Reshaping a helical minibinder against a DUF2470 domain protein

The target, a DUF2470 domain-containing protein from an unclassified Salinibacterium: MTSTPTTAPRATPTMRPMSSARGSMKKVCQGPPTLLGRTARSRATIVVMSIFSDDVVQAITSYMNSSQPDTTLLIAQVHGNSPTAESAIMATFDEHRAVFTVTTPDGVDDVEVPWSRPLKFRDEVRAELFRLFETAVTGE

The starting binder, 69 residues long: QEEMSLREAQEAMKLFQELVRLVRRRRRLGASESAMEELRRIARSFLRKFKQYMDYLWFQFVDLNADDD

The predicted pose of the binder on its target:
Amino acid sequence: MTSTPTTAPRATPTMRPMSSARGSMKKVCQGPPTLLGRTARSRATIVVMSIFSDDVVQAITSYMNSSQPDTTLLIAQVHGNSPTAESAIMATFDEHRAVFTVTTPDGVDDVEVPWSRPLKFRDEVRAELFRLFETAVTGE
Amino acid sequence: QEEMSLREAQEAMKLFQELVRLVRRRRRLGASESAMEELRRIARSFLRKFKQYMDYLWFQFVDLNADDD
Repeated sequence: MTSTPTTAPRATPTMRPMSSARGSMKKVCQGPPTLLGRTARSRATIVVMSIFSDDVVQAITSYMNSSQPDTTLLIAQVHGNSPTAESAIMATFDEHRAVFTVTTPDGVDDVEVPWSRPLKFRDEVRAELFRLFETAVTGE
Repeated sequence: QEEMSLREAQEAMKLFQELVRLVRRRRRLGASESAMEELRRIARSFLRKFKQYMDYLWFQFVDLNADDD
């Protein structure tokens, strides 16, 4: 007999309260529960849970990308070791690191820049972004 | 006492963007050590003001646009 059914990957993830299920299921969400976050292809593998809400992540990345594009690029060039990058966006972050997508003459790549310590509050994200910018500007 | 206006913050951010572009250009062109030291000195003089404007704009565009729940 065949099998397929167990293709399961999809099967339970969200429904079963696994160990720490935090279940923020109630989402009104209709709107996207967290959504959709997992894209089929490569996403398969890892579910990353951040302590920062999606609204916080979206607000911060949108601000950096729309109002601070030059700052964002400099941080990615220096701390993401991408000196040839011609543009960058802050794609996301969690309590351990920020992820930037950079465009270089060789193509598009994601780079990670760790925070100086695990963060708990959004004000710490602001402080760390300023620190990364300051050190990128001064070389210190 | 002095409230920072949105216009002043935007103008300061234009000057800051010019500083960042200068840093990127000098790094790309392989600037001499003395030129880089001058750039760092100029940058330090702006960083305190930049932080004030960043905190103001962060409040306007991040804190007011994200729920704190």

The site was mostly helical. On the target, Val56, Ala59, Ile60, Tyr63, Leu74, Phe130 and Phe133 offered nonpolar surface, with Gln68, Asp70, Arg122 and Arg126 among their polar neighbours. Two binder helices lay against it. All structures and changes in binding described here were computed, not measured. Each mutant was built on the best design so far, called the template, and compared with it.

Mutant 1. In terms of predicted binding, F16N with F50R was neither a gain nor a loss. Binder Asn16 only grazed target Phe133, while Arg50 reached the target's Gln68, Thr71 and Asp70 in a shifted pose. These new polar bonds may have offset the loss of packing and of binder Arg21's salt bridge.

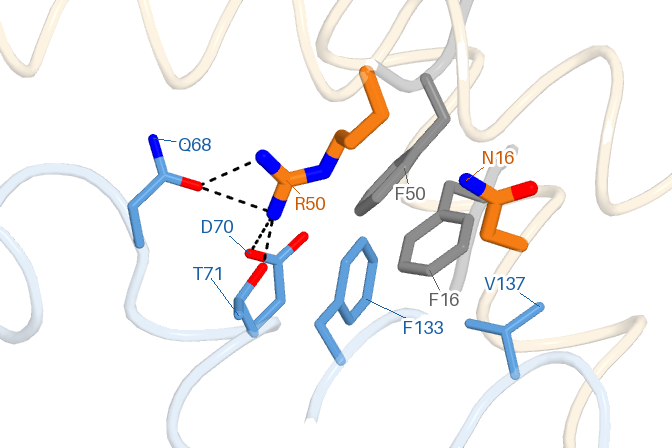
F50R and F16N near target Gln68, Asp70, Thr71 and Phe133, with the old binder laid onto the new pose (old side chains gray, new ones orange, target residues blue). Dashes in these pictures mark polar contacts in a single prediction; the text goes by what most predictions agree on, which may be fewer bonds.

Mutant 2. V62I with D63Y weakened predicted binding, and no reliable pose emerged. Binder Val62 had nestled against target Ala59, Ile60 and Tyr63, where an extra carbon may not have fitted. Removing binder Asp63's charge from beside target Asp123 was not enough to help.

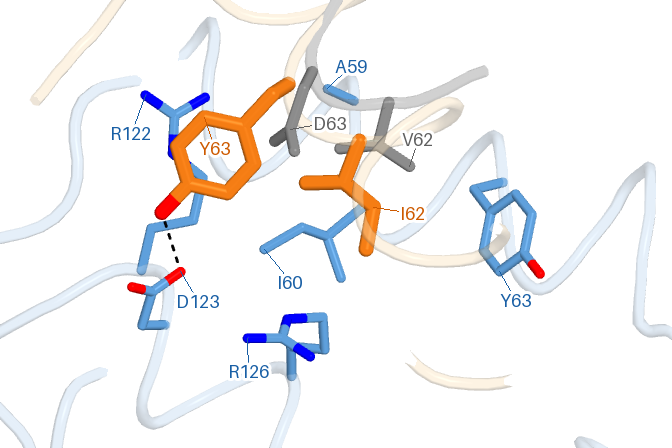
V62I and D63Y beside target Ala59, Ile60, Tyr63 and Asp123.

Mutant 3. Bearing R24Y, R27V and M54V, the binder was predicted to bind much less strongly, and could not be placed with confidence. Its Arg24 had rested on target Leu73 and Leu74, Arg27 had brushed Ala136, and Met54 had covered Phe130. No single culprit could be identified.

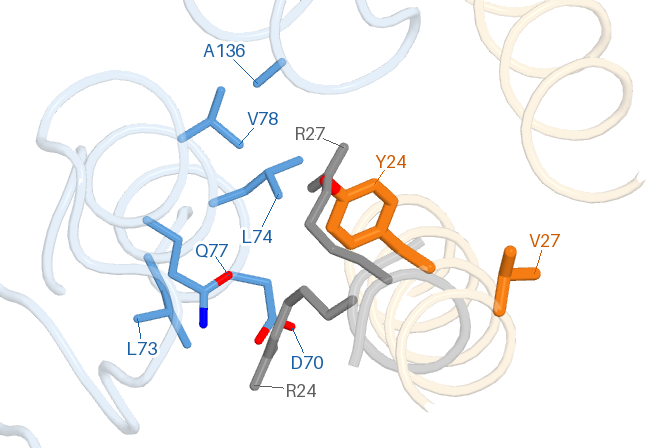
R24Y and R27V, laid onto the earlier pose, near target Leu73, Leu74 and Ala136.

Mutant 4. L57K with D68T was expected to weaken the complex greatly. The pose was uncertain, but the substitutions put a charge where binder Leu57 had met target Tyr63, and removed an acid paired with target Arg122. Either could have been costly.

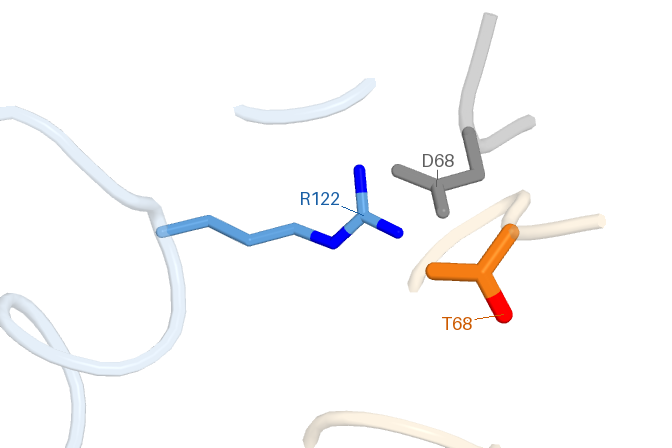
D68T beside target Arg122.

Mutant 5. Against the template, R21L with F50R was predicted to make a poorer binder, with no dependable pose. Leucine could not keep binder Arg21's salt bridge to target Asp70, and arginine replaced a ring lying on target Phe130 and Phe133. F50R had been tolerated alongside F16N, so context seemed to matter.

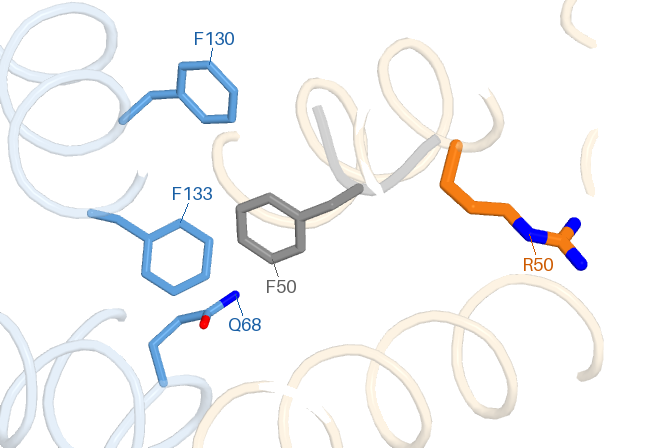
F50R, laid onto the earlier pose, near target Gln68, Phe130 and Phe133.

Mutant 6. For predicted binding, M54S with D67L was a large step backward, leaving the pose unresolved. Serine offered little to replace binder Met54's contact with target Phe130. Binder Asp67 had sat near the target's Asp55 and bonded through its backbone to Arg122, a polar setting that may not have suited leucine.

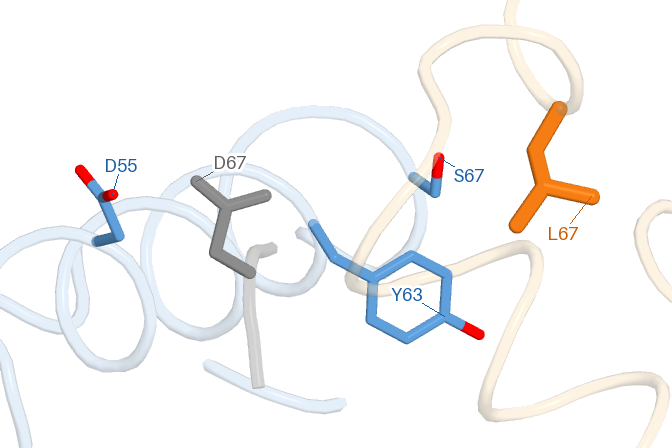
D67L, laid onto the earlier pose, near target Asp55, Tyr63 and Ser67.

Mutant 7. V62H with D67N sharply weakened predicted binding, again without a trustworthy pose. A polar ring probably fitted badly where binder Val62 had met target Ala59, Ile60 and Tyr63, though the loss of Asp67's charge could also have contributed.

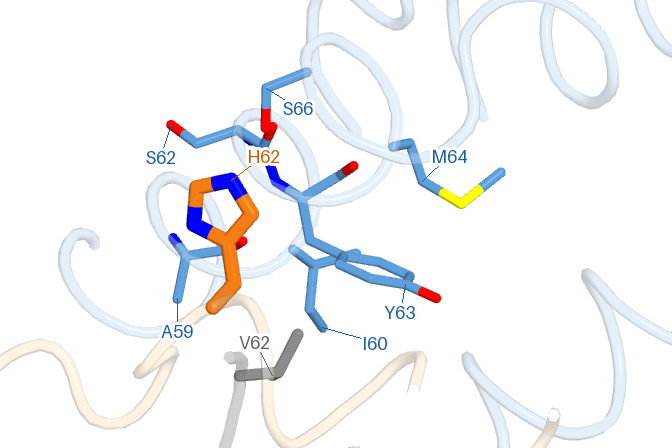
V62H, laid onto the earlier pose, near target Ala59, Ile60 and Tyr63.

Mutant 8. With L57M and A66T, the binder was predicted to bind about as strongly as before. Its Met57 kept the contact with target Tyr63, as one greasy side chain replacing another might. Thr66 stayed on target Val56 and added a hydrogen bond to Arg122, while binder Asp68 lost its salt bridge to that arginine.

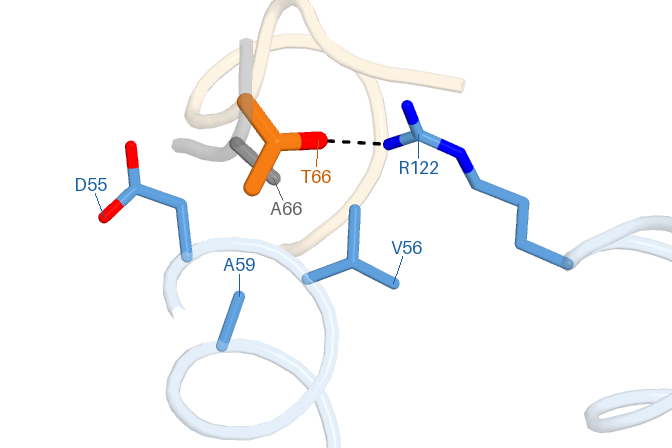
A66T among target Asp55, Val56, Ala59 and Arg122.

Mutant 9. M13N with M54T was expected to strengthen the complex greatly. Binder Met13 had scarcely reached target Gln68, whereas Asn13 hydrogen-bonded to it and to the backbone of Ser67. Binder Gln17 also engaged the target's Gln68 and the backbone of Asp70 and Thr71. This network apparently outweighed the aromatic packing lost at binder positions 50 and 54, although neither substitution was tested alone. The mutant became the template.

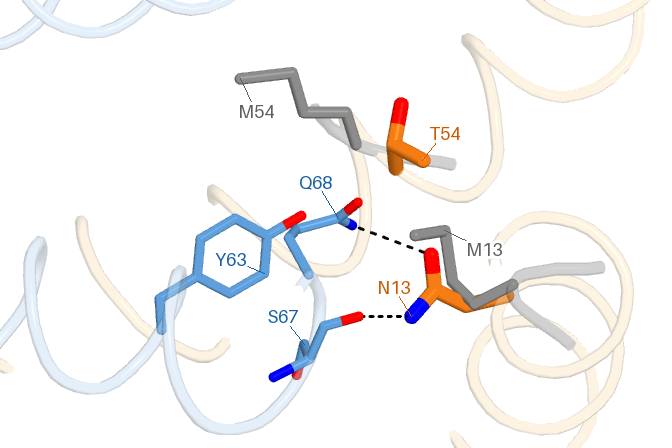
M54T and M13N near target Tyr63, Ser67 and Gln68, with the old binder laid onto the new pose.

Mutant 10. Relative to the new template, R21M, R27F and R28H were predicted to leave a poorer binder. Three binder arginines gave up polar bonds to the target: a salt bridge to Asp70, and hydrogen bonds to the backbones of Ala136 and Pro83. His28's packing on Pro83 was probably too little compensation.

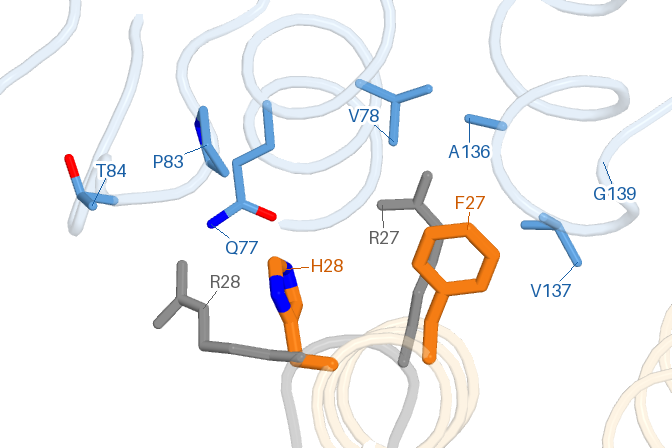
R27F and R28H near target Gln77, Pro83, Thr84 and Ala136.

Mutant 11. In predicted binding, R21E with L57N was a major setback, and no convincing pose was found. The first substitution put an acid where the binder had paired with target Asp70, and the second put an amide where leucine had packed on target Tyr63. Both were plausible liabilities.

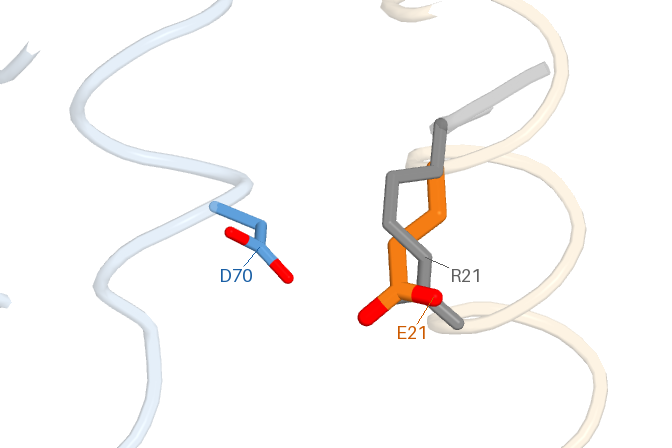
R21E beside target Asp70.

Mutant 12. F61Y with D69Q improved predicted binding. Binder Tyr61 packed on target Tyr63 as phenylalanine had, while Gln69, in the binder's tail, gave up a salt bridge to target Arg122. The pose shifted, and these contacts did not explain the gain. Both substitutions were carried forward.

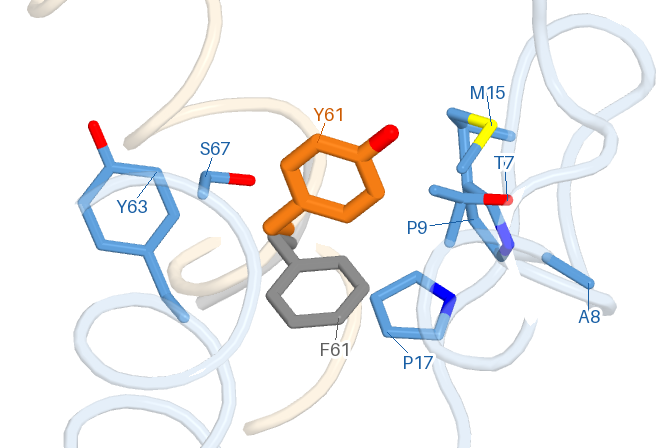
F61Y near target Tyr63, Ser67, Met15 and Pro17.

Mutant 13. Carrying L47H and N65M, the binder was modelled as binding with roughly unchanged strength. Its Leu47 had touched target Phe130, Phe133 and Glu134, but histidine kept only Phe130. Met65 merely skimmed target Ala59. Position 47 seemed forgiving, though the template was retained.

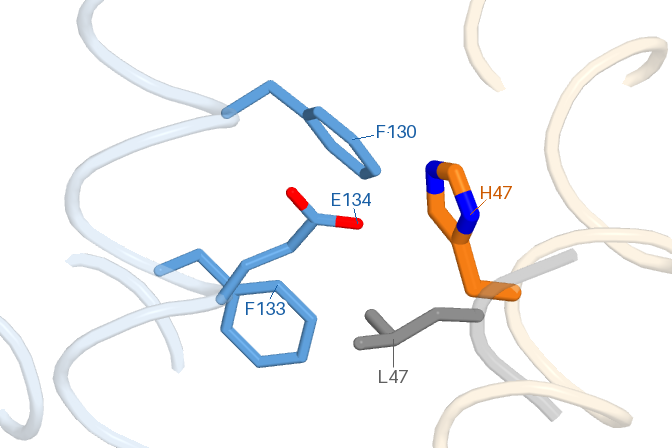
L47H beside target Phe130, Phe133 and Glu134.

Mutant 14. L6Y with F16L was expected to weaken the complex severely. Binder position 6 made no lasting target contact in either form, and Leu16 still packed on target Phe133. The pose moved, but the contacts left the size of the loss unexplained.

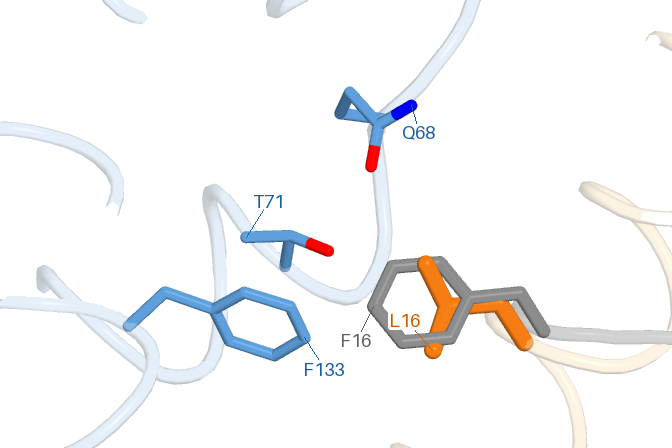
F16L near target Gln68, Thr71 and Phe133.

Mutant 15. Against the template, L47M with D63E was predicted to give an essentially unchanged binder. In a shifted pose, its Met47 held target Phe133 and Glu134 but released Phe130. Like the aspartate before it, Glu63 paired with target Arg122 and lay near Asp123. Both substitutions conserved the chemistry, which probably explained the tie.

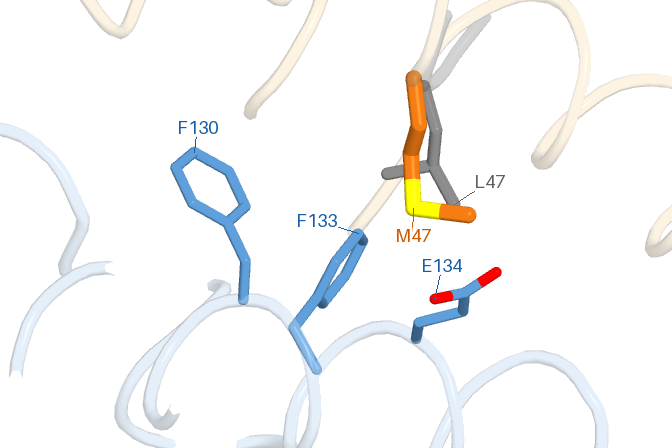
L47M beside target Phe130, Phe133 and Glu134.

Mutant 16. For predicted binding, Q17S, R40G and N65E together were a long step backward. Binder Ser17 appeared too short to sustain glutamine's hydrogen bonds to target Gln68, Asp70 and Thr71. Gly40 lost arginine's packing and hydrogen bond at target Thr138, and glycine also tends to loosen helices. Glu65 hardly reached target Ala59, and the pose shifted.

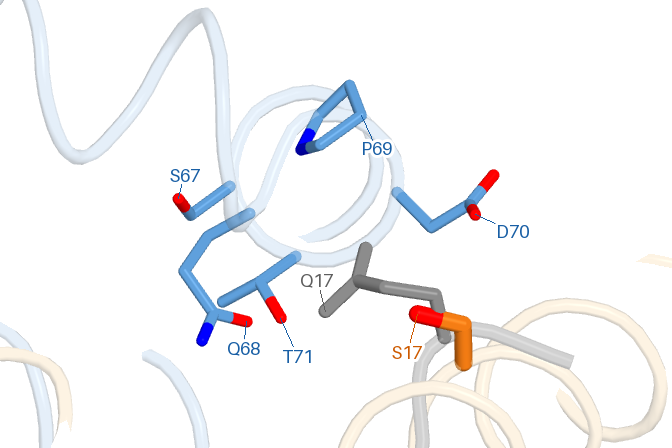
Q17S near target Gln68, Pro69, Asp70 and Thr71.

Mutant 17. R24N, A43V and A66L improved predicted binding. Binder Asn24 traded a salt bridge with target Asp70 for a hydrogen bond to its backbone, staying on Leu73 and Leu74. Val43 kept alanine's contact with target Val137, and Leu66 extended the packing from target Asp55 and Val56 to Ala59 and Arg122. As the pose shifted, binder Phe50, Lys51 and Trp58 gained contacts with target Phe133, Phe130 and Val125, respectively. Fuller packing was a plausible cause, and all three substitutions entered the template.

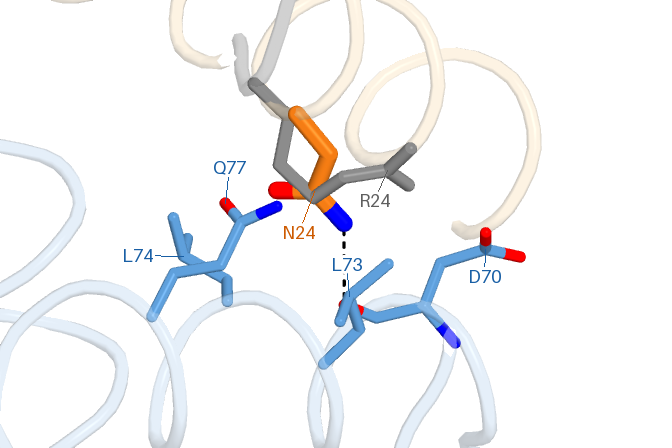
R24N near target Asp70, Leu73, Leu74 and Gln77.

Mutant 18. Bearing V62P and N65L, the binder was predicted to bind far less strongly. Its Pro62 lost target Ala59 and Ile60, keeping only Tyr63, which Leu65 also met. Proline may have distorted the helix, since binder Phe50 and Lys51 lost aromatic contacts and binder Asp55 lost its salt bridge to target Arg126.

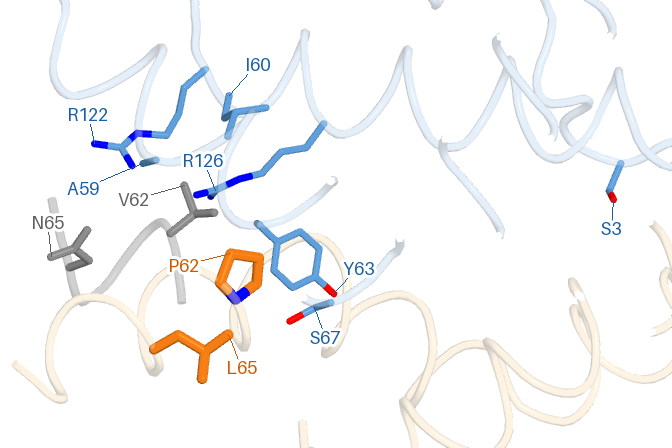
V62P and N65L near target Ala59, Ile60, Tyr63 and Arg126.

Mutant 19. K51R with Y56V was expected to leave the complex about the same. Binder Arg51 lay on target Phe130 as lysine had, presumably through its similar aliphatic stem. Binder position 56 had no persistent target contact either way. Neither substitution was kept.

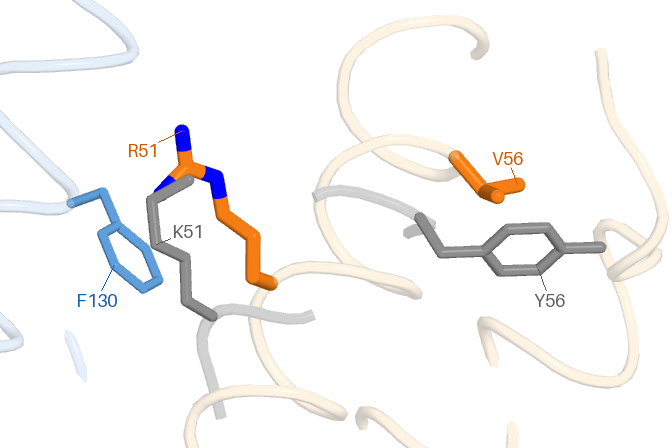
K51R and Y56V, with target Phe130.

The best design was mutant 17, which carried M13N, R24N, A43V, M54T, F61Y, A66L and D69Q. It had a confidently modelled interface and was predicted to bind far better than the starting binder.

Its sequence: QEEMSLREAQEANKLFQELVRLVNRRRRLGASESAMEELRRIVRSFLRKFKQYTDYLWFQYVDLNLDDQ

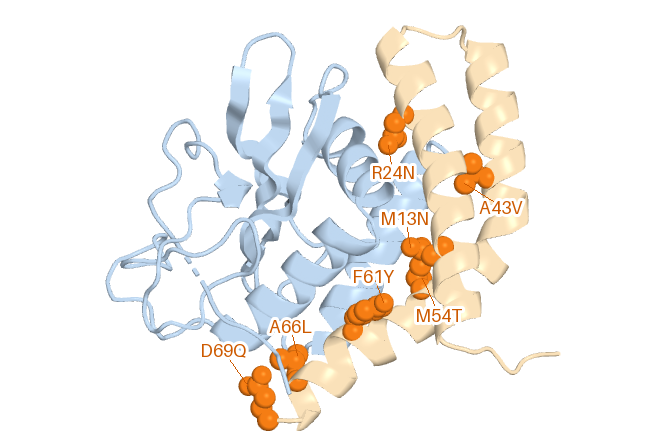
The final complex, with the target pale blue, the binder pale orange and the side chains changed from the start as orange spheres.

What did this target want? Since substitutions always came in groups, the lessons were inferences. On the binder's first helix, the predictions favored amides at positions 13 and 17 to hydrogen-bond along the target's Ser67 to Thr71, and Arg21 to pair with target Asp70. Binder Val20 and Asn24 covered target Leu74.

On the second helix, they favored nonpolar packing. Binder Trp58 spanned the target's Ile60, Tyr63, Val125, Arg126 and Leu129, while leucine or methionine at 57, an aromatic ring at 61 and valine at 62 gathered around target Tyr63. Binder Leu66 covered target Val56 and Ala59, and binder positions 47, 50 and 51 met target Phe130 or Phe133, with some latitude in side chain. Acids at binder positions 55, 63 and 67 complemented target Arg126 and Arg122.

The predictions disfavored mutants that replaced binder Val62, Arg21 or Asp67, made position 57 polar, shortened Gln17, or put glycine or proline into the second helix.